Substitutions in a minibinder against an archaeal flavodoxin

The binder covers a helical stretch of flavodoxin from a Candidatus Lokiarchaeota archaeon, where aromatic and aliphatic side chains form a hydrophobic surface bordered by lysine and arginine. All structures and effects on binding described here come from computation, not from measurement.

Target sequence: MKSIIAFYTRTGNTKKVAELIEKQLNADTEEIIDKKNRSGFFGWLKSGYHATMGKTTEIGELKSDPSQYDIIILGTPNWNKRMTPAIRTYINRFKEDFKNVAIYCTAEGRGVDSLLGDLKELIGKEPIAKMGFIKKDAEENVLDIKIKEFTEKIQNSMKVD

Starting binder, 63 residues: MSRYERLLREAVENKAAAVIDRHGERAYEAALDAYENATDLEPGEDEFLRELALYLYRYARSR

The two are predicted to dock like this:
Amino acid sequence: MKSIIAFYTRTGNTKKVAELIEKQLNADTEEIIDKKNRSGFFGWLKSGYHATMGKTTEIGELKSDPSQYDIIILGTPNWNKRMTPAIRTYINRFKEDFKNVAIYCTAEGRGVDSLLGDLKELIGKEPIAKMGFIKKDAEENVLDIKIKEFTEKIQNSMKVD
Amino acid sequence: MSRYERLLREAVENKAAAVIDRHGERAYEAALDAYENATDLEPGEDEFLRELALYLYRYARSR
């Protein structure tokens, strides 16, 4: 099984989860860079608007070819119950190359199901695993359990093939 | 109501809740400052920031 984690992060939360998944699966990683400045209070306001409107963005040069992987693990923060523009751009560009897909998000606590549904709809196929990682998970010491659950579901799905 | 108007309303309401959580009593002031100091806005961004400030103004008066 050859897997890659393609993720966007603004403040590092989605990257932290990617690192935990990487350790469990020995997966490659690709941090998708949004060339639009998302920093500061103004960036924070506009980012919610852009995500809600389904906007795309300019993304940085990618190091990896998703067509060479058995599974693409997509990760995004939750912006107004929608995926980020960077992840939308990546999916739009490469979804015809995806073989198997798993999806995760990072969120404060609300909107996980809506965001995961937004991702599934754009991808156009059923993910082999999906998980929302919320702020409370770290506070309640269940983050590692949820990472293991997510990664085991991925591994079990791929064993049957 | 058009699809655009529904999405704009969703964006404003969700972001307003987040601004209130972050800024409390100063939520309107923060949103107004952002709108008044913004430059090079696209038309949709201008409308969003204006509607956000207006929403928060009304919220403050309703308390």

In the starting complex, binder helix 1 runs along target F41, W44, L45, Y49, T52 and M53. Helix 2 and the following loop cover target F41 and F42, and helix 3 meets target F42, L45, K46, Y49 and H50. Every substitution is in the binder, and each mutant is made from and compared with the template, the best design up to that point.

The first mutant combines L7W and V19F in helix 1, where L7 rests against target T52 and M53, and V19 against target W44. It is a poorer predicted binder, and the starting design remains the template. The mutant cannot be placed reliably on the target. Either aromatic ring may be too bulky for its site, but their effects cannot be separated.

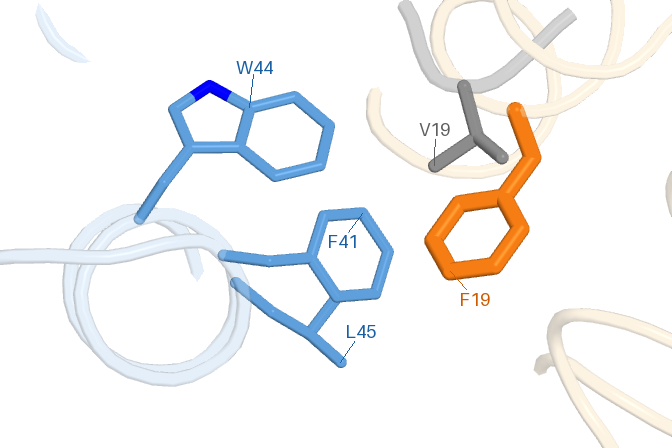
V19F near target F41, W44 and L45, with the old side chain in gray, the new one in orange and target residues in blue. These views use one predicted model apiece and draw its polar contacts as dashes; the text counts only contacts that most of the models share.

A11T and E45R alter helices 1 and 3. A11 touches target T52, while E45 lies against target K46 and Y49, forming a salt bridge with that lysine and a hydrogen bond to target H50. Predicted affinity decreases, and no dependable binding mode emerges. Arginine plausibly repels target K46, although the branched threonine could also contribute.

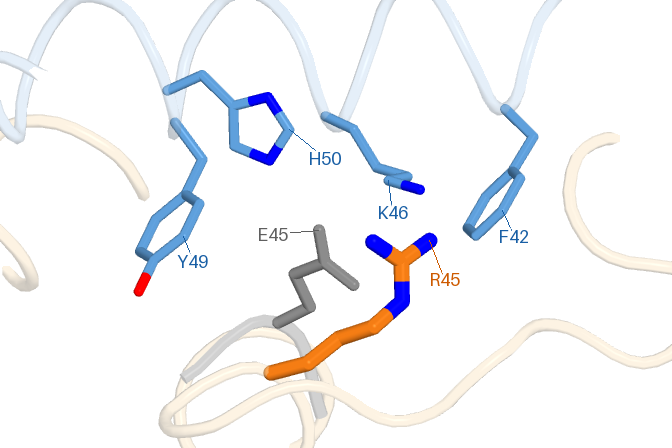
E45R, overlaid on the template's pose, with target F42, K46, Y49 and H50.

H23F replaces a helix 1 histidine that contacts target F41, and the accompanying L41N replaces a loop leucine that contacts target F42. This mutant is a better predicted binder and becomes the template. Binder F23 stays against target F41, while binder N41 trades the leucine's hydrophobic contact for a hydrogen bond to target K46. The gain could come from the less polar ring, from the amide pairing with lysine, or from both.

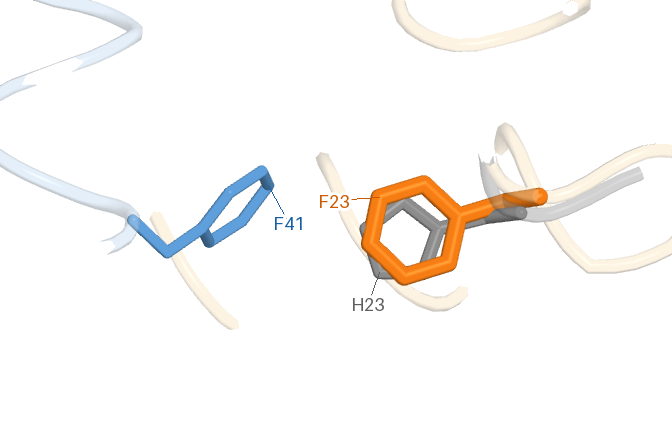
H23F beside target F41.

L52A shortens a helix 3 side chain that rests on target L45. Predicted affinity decreases sharply, so leucine stays. The geometry of the mutant complex is uncertain. Alanine probably leaves a hydrophobic gap, which could disturb the interface or the packing of the binder's own helices.

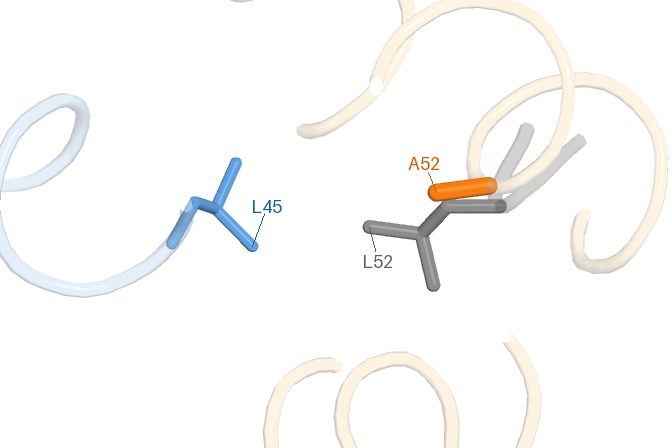
L52A beside target L45.

In helix 1, E10Q removes the charge from a residue that touches target T52 and forms a salt bridge with target R82. The result is a poorer predicted binder. Q10 has no salt bridge and only grazes target T52 and N80. Because glutamine is nearly the same size as glutamate, the missing negative charge is the likely cause.

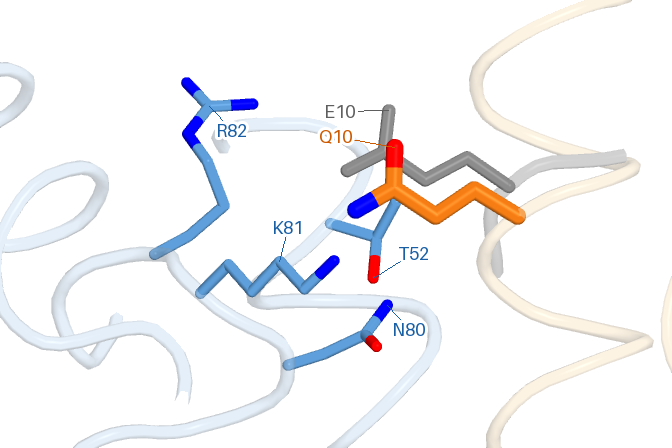
E10Q with target T52, N80, K81 and R82.

F48V and L49V change neighbors in helix 3. Both original residues contact target L45, and F48 also reaches target Y49. The mutant is a much poorer predicted binder and is set aside. Its position on the target is unresolved. Valine is shorter than either residue and less suited to a helix, so lost hydrophobic coverage and a less stable helix are both plausible.

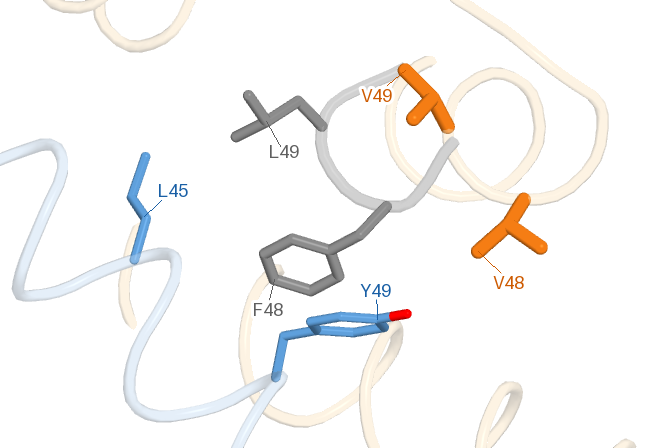
F48V and L49V, overlaid on the template's pose, with target L45 and Y49.

E45D removes one methylene from the helix 3 glutamate that lies against target K46 and Y49 and hydrogen-bonds to target H50. Predicted affinity increases greatly, making this mutant the template. D45 keeps the K46 contact and the H50 bond but leaves Y49. Elsewhere, binder E10 and N14 gain hydrogen bonds to target N80, binder A11 reaches target Y49, and binder L52 loses contact with target L45. The shorter acid may let helix 1 settle more favorably while keeping a negative charge near the target's lysines.

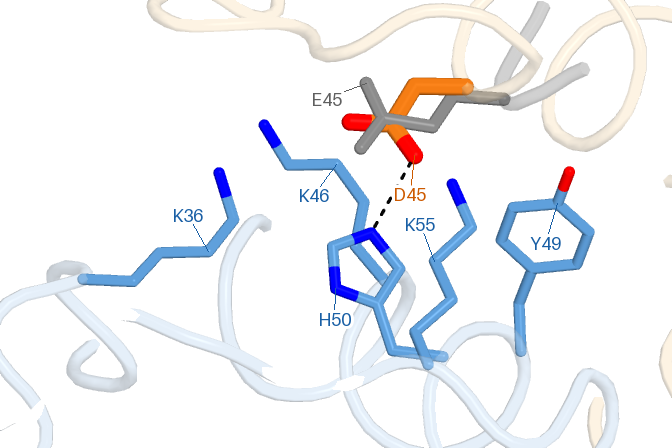
E45D among target K36, K46, Y49, H50 and K55.

A11N and A30L enlarge two alanines: A11 in helix 1 faces target Y49 and T52, and A30 in helix 2 faces target F41. A large decrease in predicted affinity follows. Both new residues keep those partners, and N11 adds hydrogen bonds to target N80 and the backbone of target Y49. However, binder L8 loses target Y49, and binder E10 loses target T52 and its bond to target N80. Extra bulk at one or both sites seems to displace neighboring contacts, outweighing the new bonds.

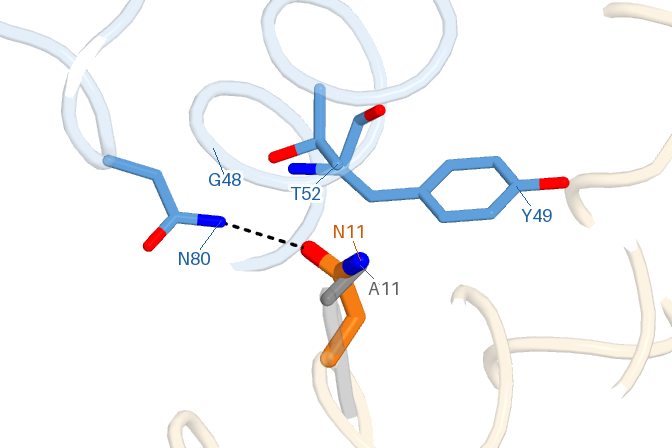
A11N with target G48, Y49, T52 and N80.

The next mutant pairs N14D with the reversion D45E. N14 in helix 1 hydrogen-bonds to target N80, and D45 engages target K46 and H50. It is a poorer predicted binder. D14 touches target N80 without the hydrogen bond, and E45 regains target Y49. In the binder's loop, T39 loses its backbone bond to target K46, and D40 and E42 lose contacts with target K36. Given the earlier effect of E45D, the reversion is the likelier cause.

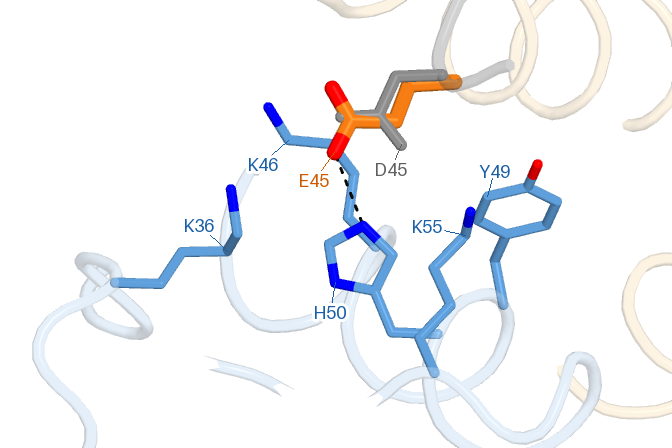
D45E among target K36, K46, Y49, H50 and K55.

N14L, on its own, puts a hydrocarbon side chain in place of the amide bonded to target N80. Predicted affinity decreases. Leucine still touches that asparagine but cannot hydrogen-bond through its side chain. Binder E10 also loses its bond to target N80 and binder L7 leaves target T52, although binder L52 regains target L45. This edge of the site appears to suit a polar residue.

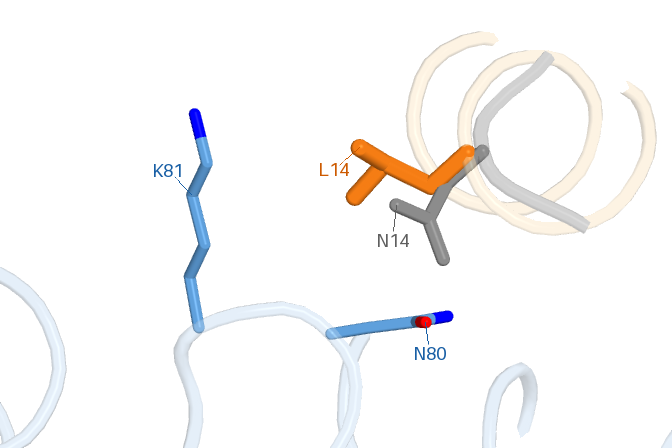
N14L beside target N80 and K81.

G44A adds a methyl group to the loop glycine just before helix 3, whose backbone hydrogen-bonds to target Y49. The mutant is a far poorer predicted binder. A44 lacks that bond and only brushes target Y49 and K55, while binder T39, D40 and E42 lose contacts with target K46 or K36. Glycine probably permits a backbone conformation or close approach on which the whole loop depends.

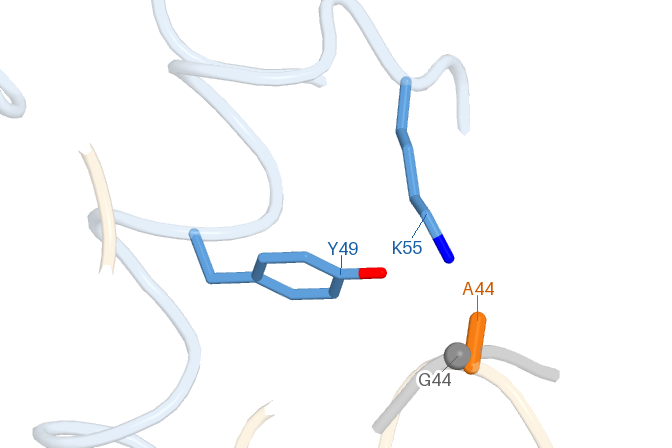
G44A beside target Y49 and K55.

N14D returns, this time with K15M. In the template, N14 bonds to target N80, while K15 lies across target W44 and L45 and hydrogen-bonds to the W44 backbone. Predicted affinity increases, and both substitutions enter the template. D14 forms a salt bridge with target K81, and M15 contacts target W44, L45, G48 and N80. Binder N37 and L52 pick up target F42 and L45, respectively, although hydrogen bonds to target W44, N80 and K36 are lost. Methionine plausibly suits this largely nonpolar patch and aspartate the adjacent lysine, but neither can be credited alone.

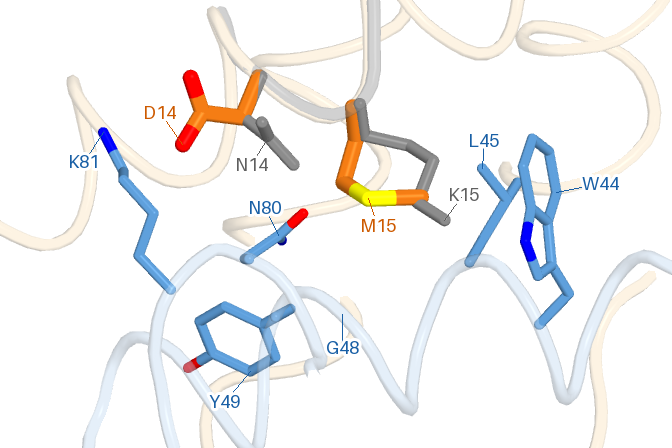
K15M and N14D with target W44, L45, G48, Y49, N80 and K81.

F48A removes the helix 3 ring that spans target L45 and Y49. Predicted affinity decreases steeply. A48 touches only Y49, and the binder shifts on the target: binder M15 moves from target W44 and G48 toward Y49, and binder D14 loses its salt bridge. The ring appears to set the binder's orientation, consistent with the earlier mutant containing F48V.

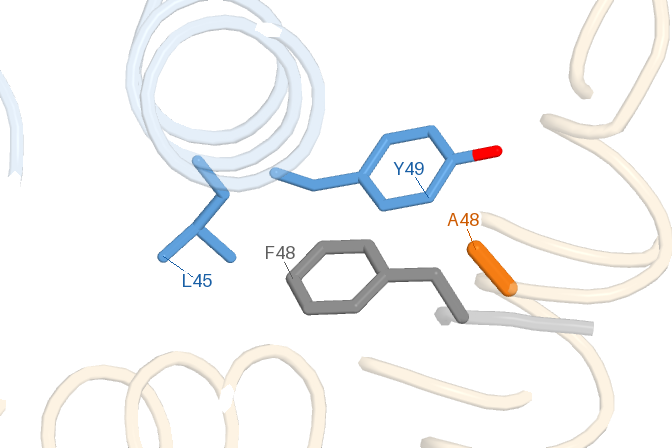
F48A beside target L45 and Y49.

E10F and A11R come together in helix 1. E10 touches target T52 and now forms salt bridges with target K81 and R82, while A11 sits against target Y49 and T52. This is a much poorer predicted binder, with no trustworthy placement on the target. The pair removes an acid and adds a positive charge near basic residues, and it puts bulk where only a methyl group stood. Any of these changes could be responsible.

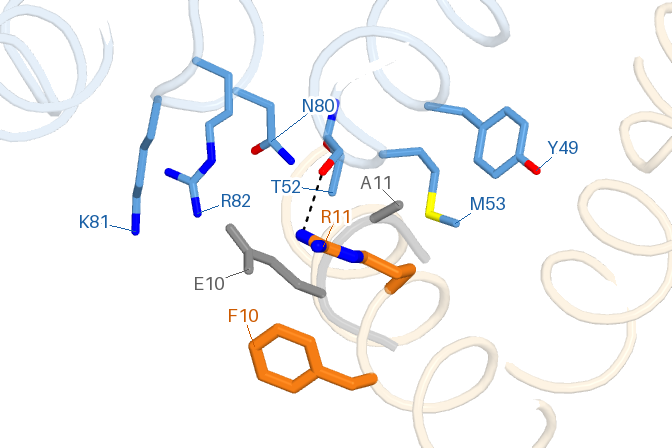
E10F and A11R with target Y49, T52, M53, N80, K81 and R82.

L8F enlarges a helix 1 residue that contacts target Y49, while M15A trims the one covering target W44, L45, G48 and N80. Together they decrease predicted affinity. F8 additionally reaches target M53, but A15 retains only target L45, and the salt bridges from binder E10 to target R82 and from binder D14 to target K81 disappear. Losing methionine's reach probably costs more than the ring adds, though L8F is not tested alone.

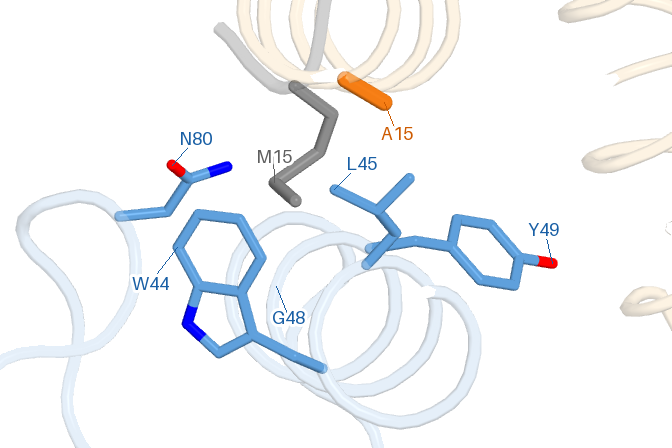
M15A with target W44, L45, G48, Y49 and N80.

A30G removes the helix 2 methyl group that meets target F41. The mutant is a poorer predicted binder, leaving the template unchanged. G30 scarcely reaches the ring, and binder R22 loses target W44, although binder D14 gains a hydrogen bond to target N80. Both the lost nonpolar contact and glycine's tendency to loosen helices may contribute.

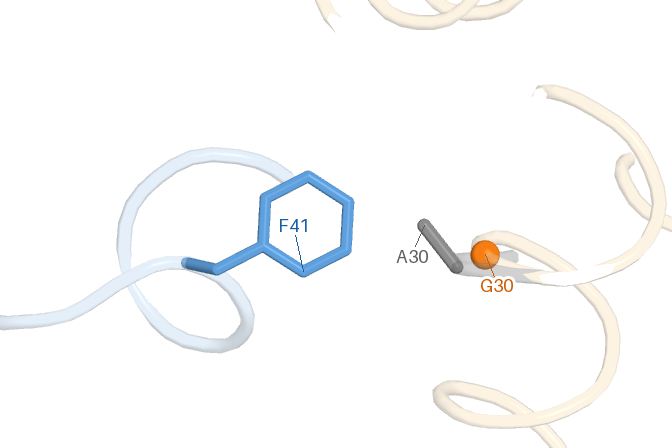
A30G beside target F41.

The best design overall carries N14D, K15M, H23F, L41N and E45D. It is a far better predicted binder than the starting design, and its interface is modelled with confidence.

Final binder: MSRYERLLREAVEDMAAAVIDRFGERAYEAALDAYENATDNEPGDDEFLRELALYLYRYARSR

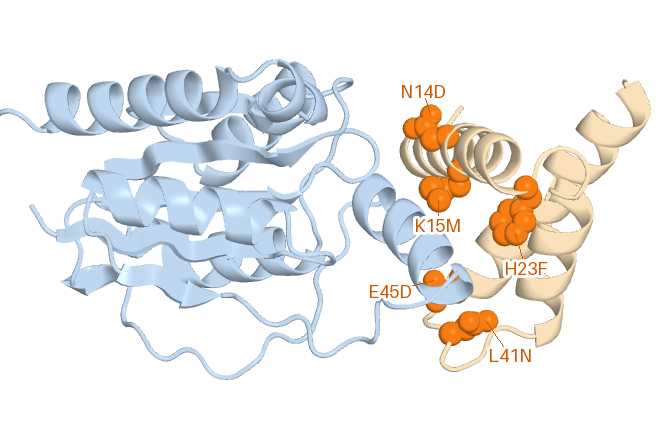
The final complex, with the target in pale blue, the binder in pale orange and side chains that differ from the start as orange spheres.

The predictions favor a binder that covers the target's hydrophobic helix with nonpolar side chains of well-matched size. These include an aromatic ring at binder position 48 over target L45 and Y49, leucine at 52 near target L45, and alanines at 11 and 30 against target Y49 and T52 and against target F41, respectively. Methionine at binder position 15, over target W44, L45 and G48, and phenylalanine at 23, against target F41, fit this pattern, although each arrives with a second substitution.

Around that core, the predictions favor acidic and polar groups facing the basic rim: binder E10 and D14 toward target K81, with E10 also reaching target R82, and binder N41 and D45 toward target K46. At binder position 45, which also bonds to target H50, aspartate is strongly preferred to glutamate, and at 44 glycine is strongly preferred to alanine. The predictions argue against shrinking the hydrophobic anchors, neutralizing or reversing the acids, placing leucine at binder position 14 or glycine at 30 and, on the evidence of paired substitutions only, adding bulk at 7, 11, 19 or 30.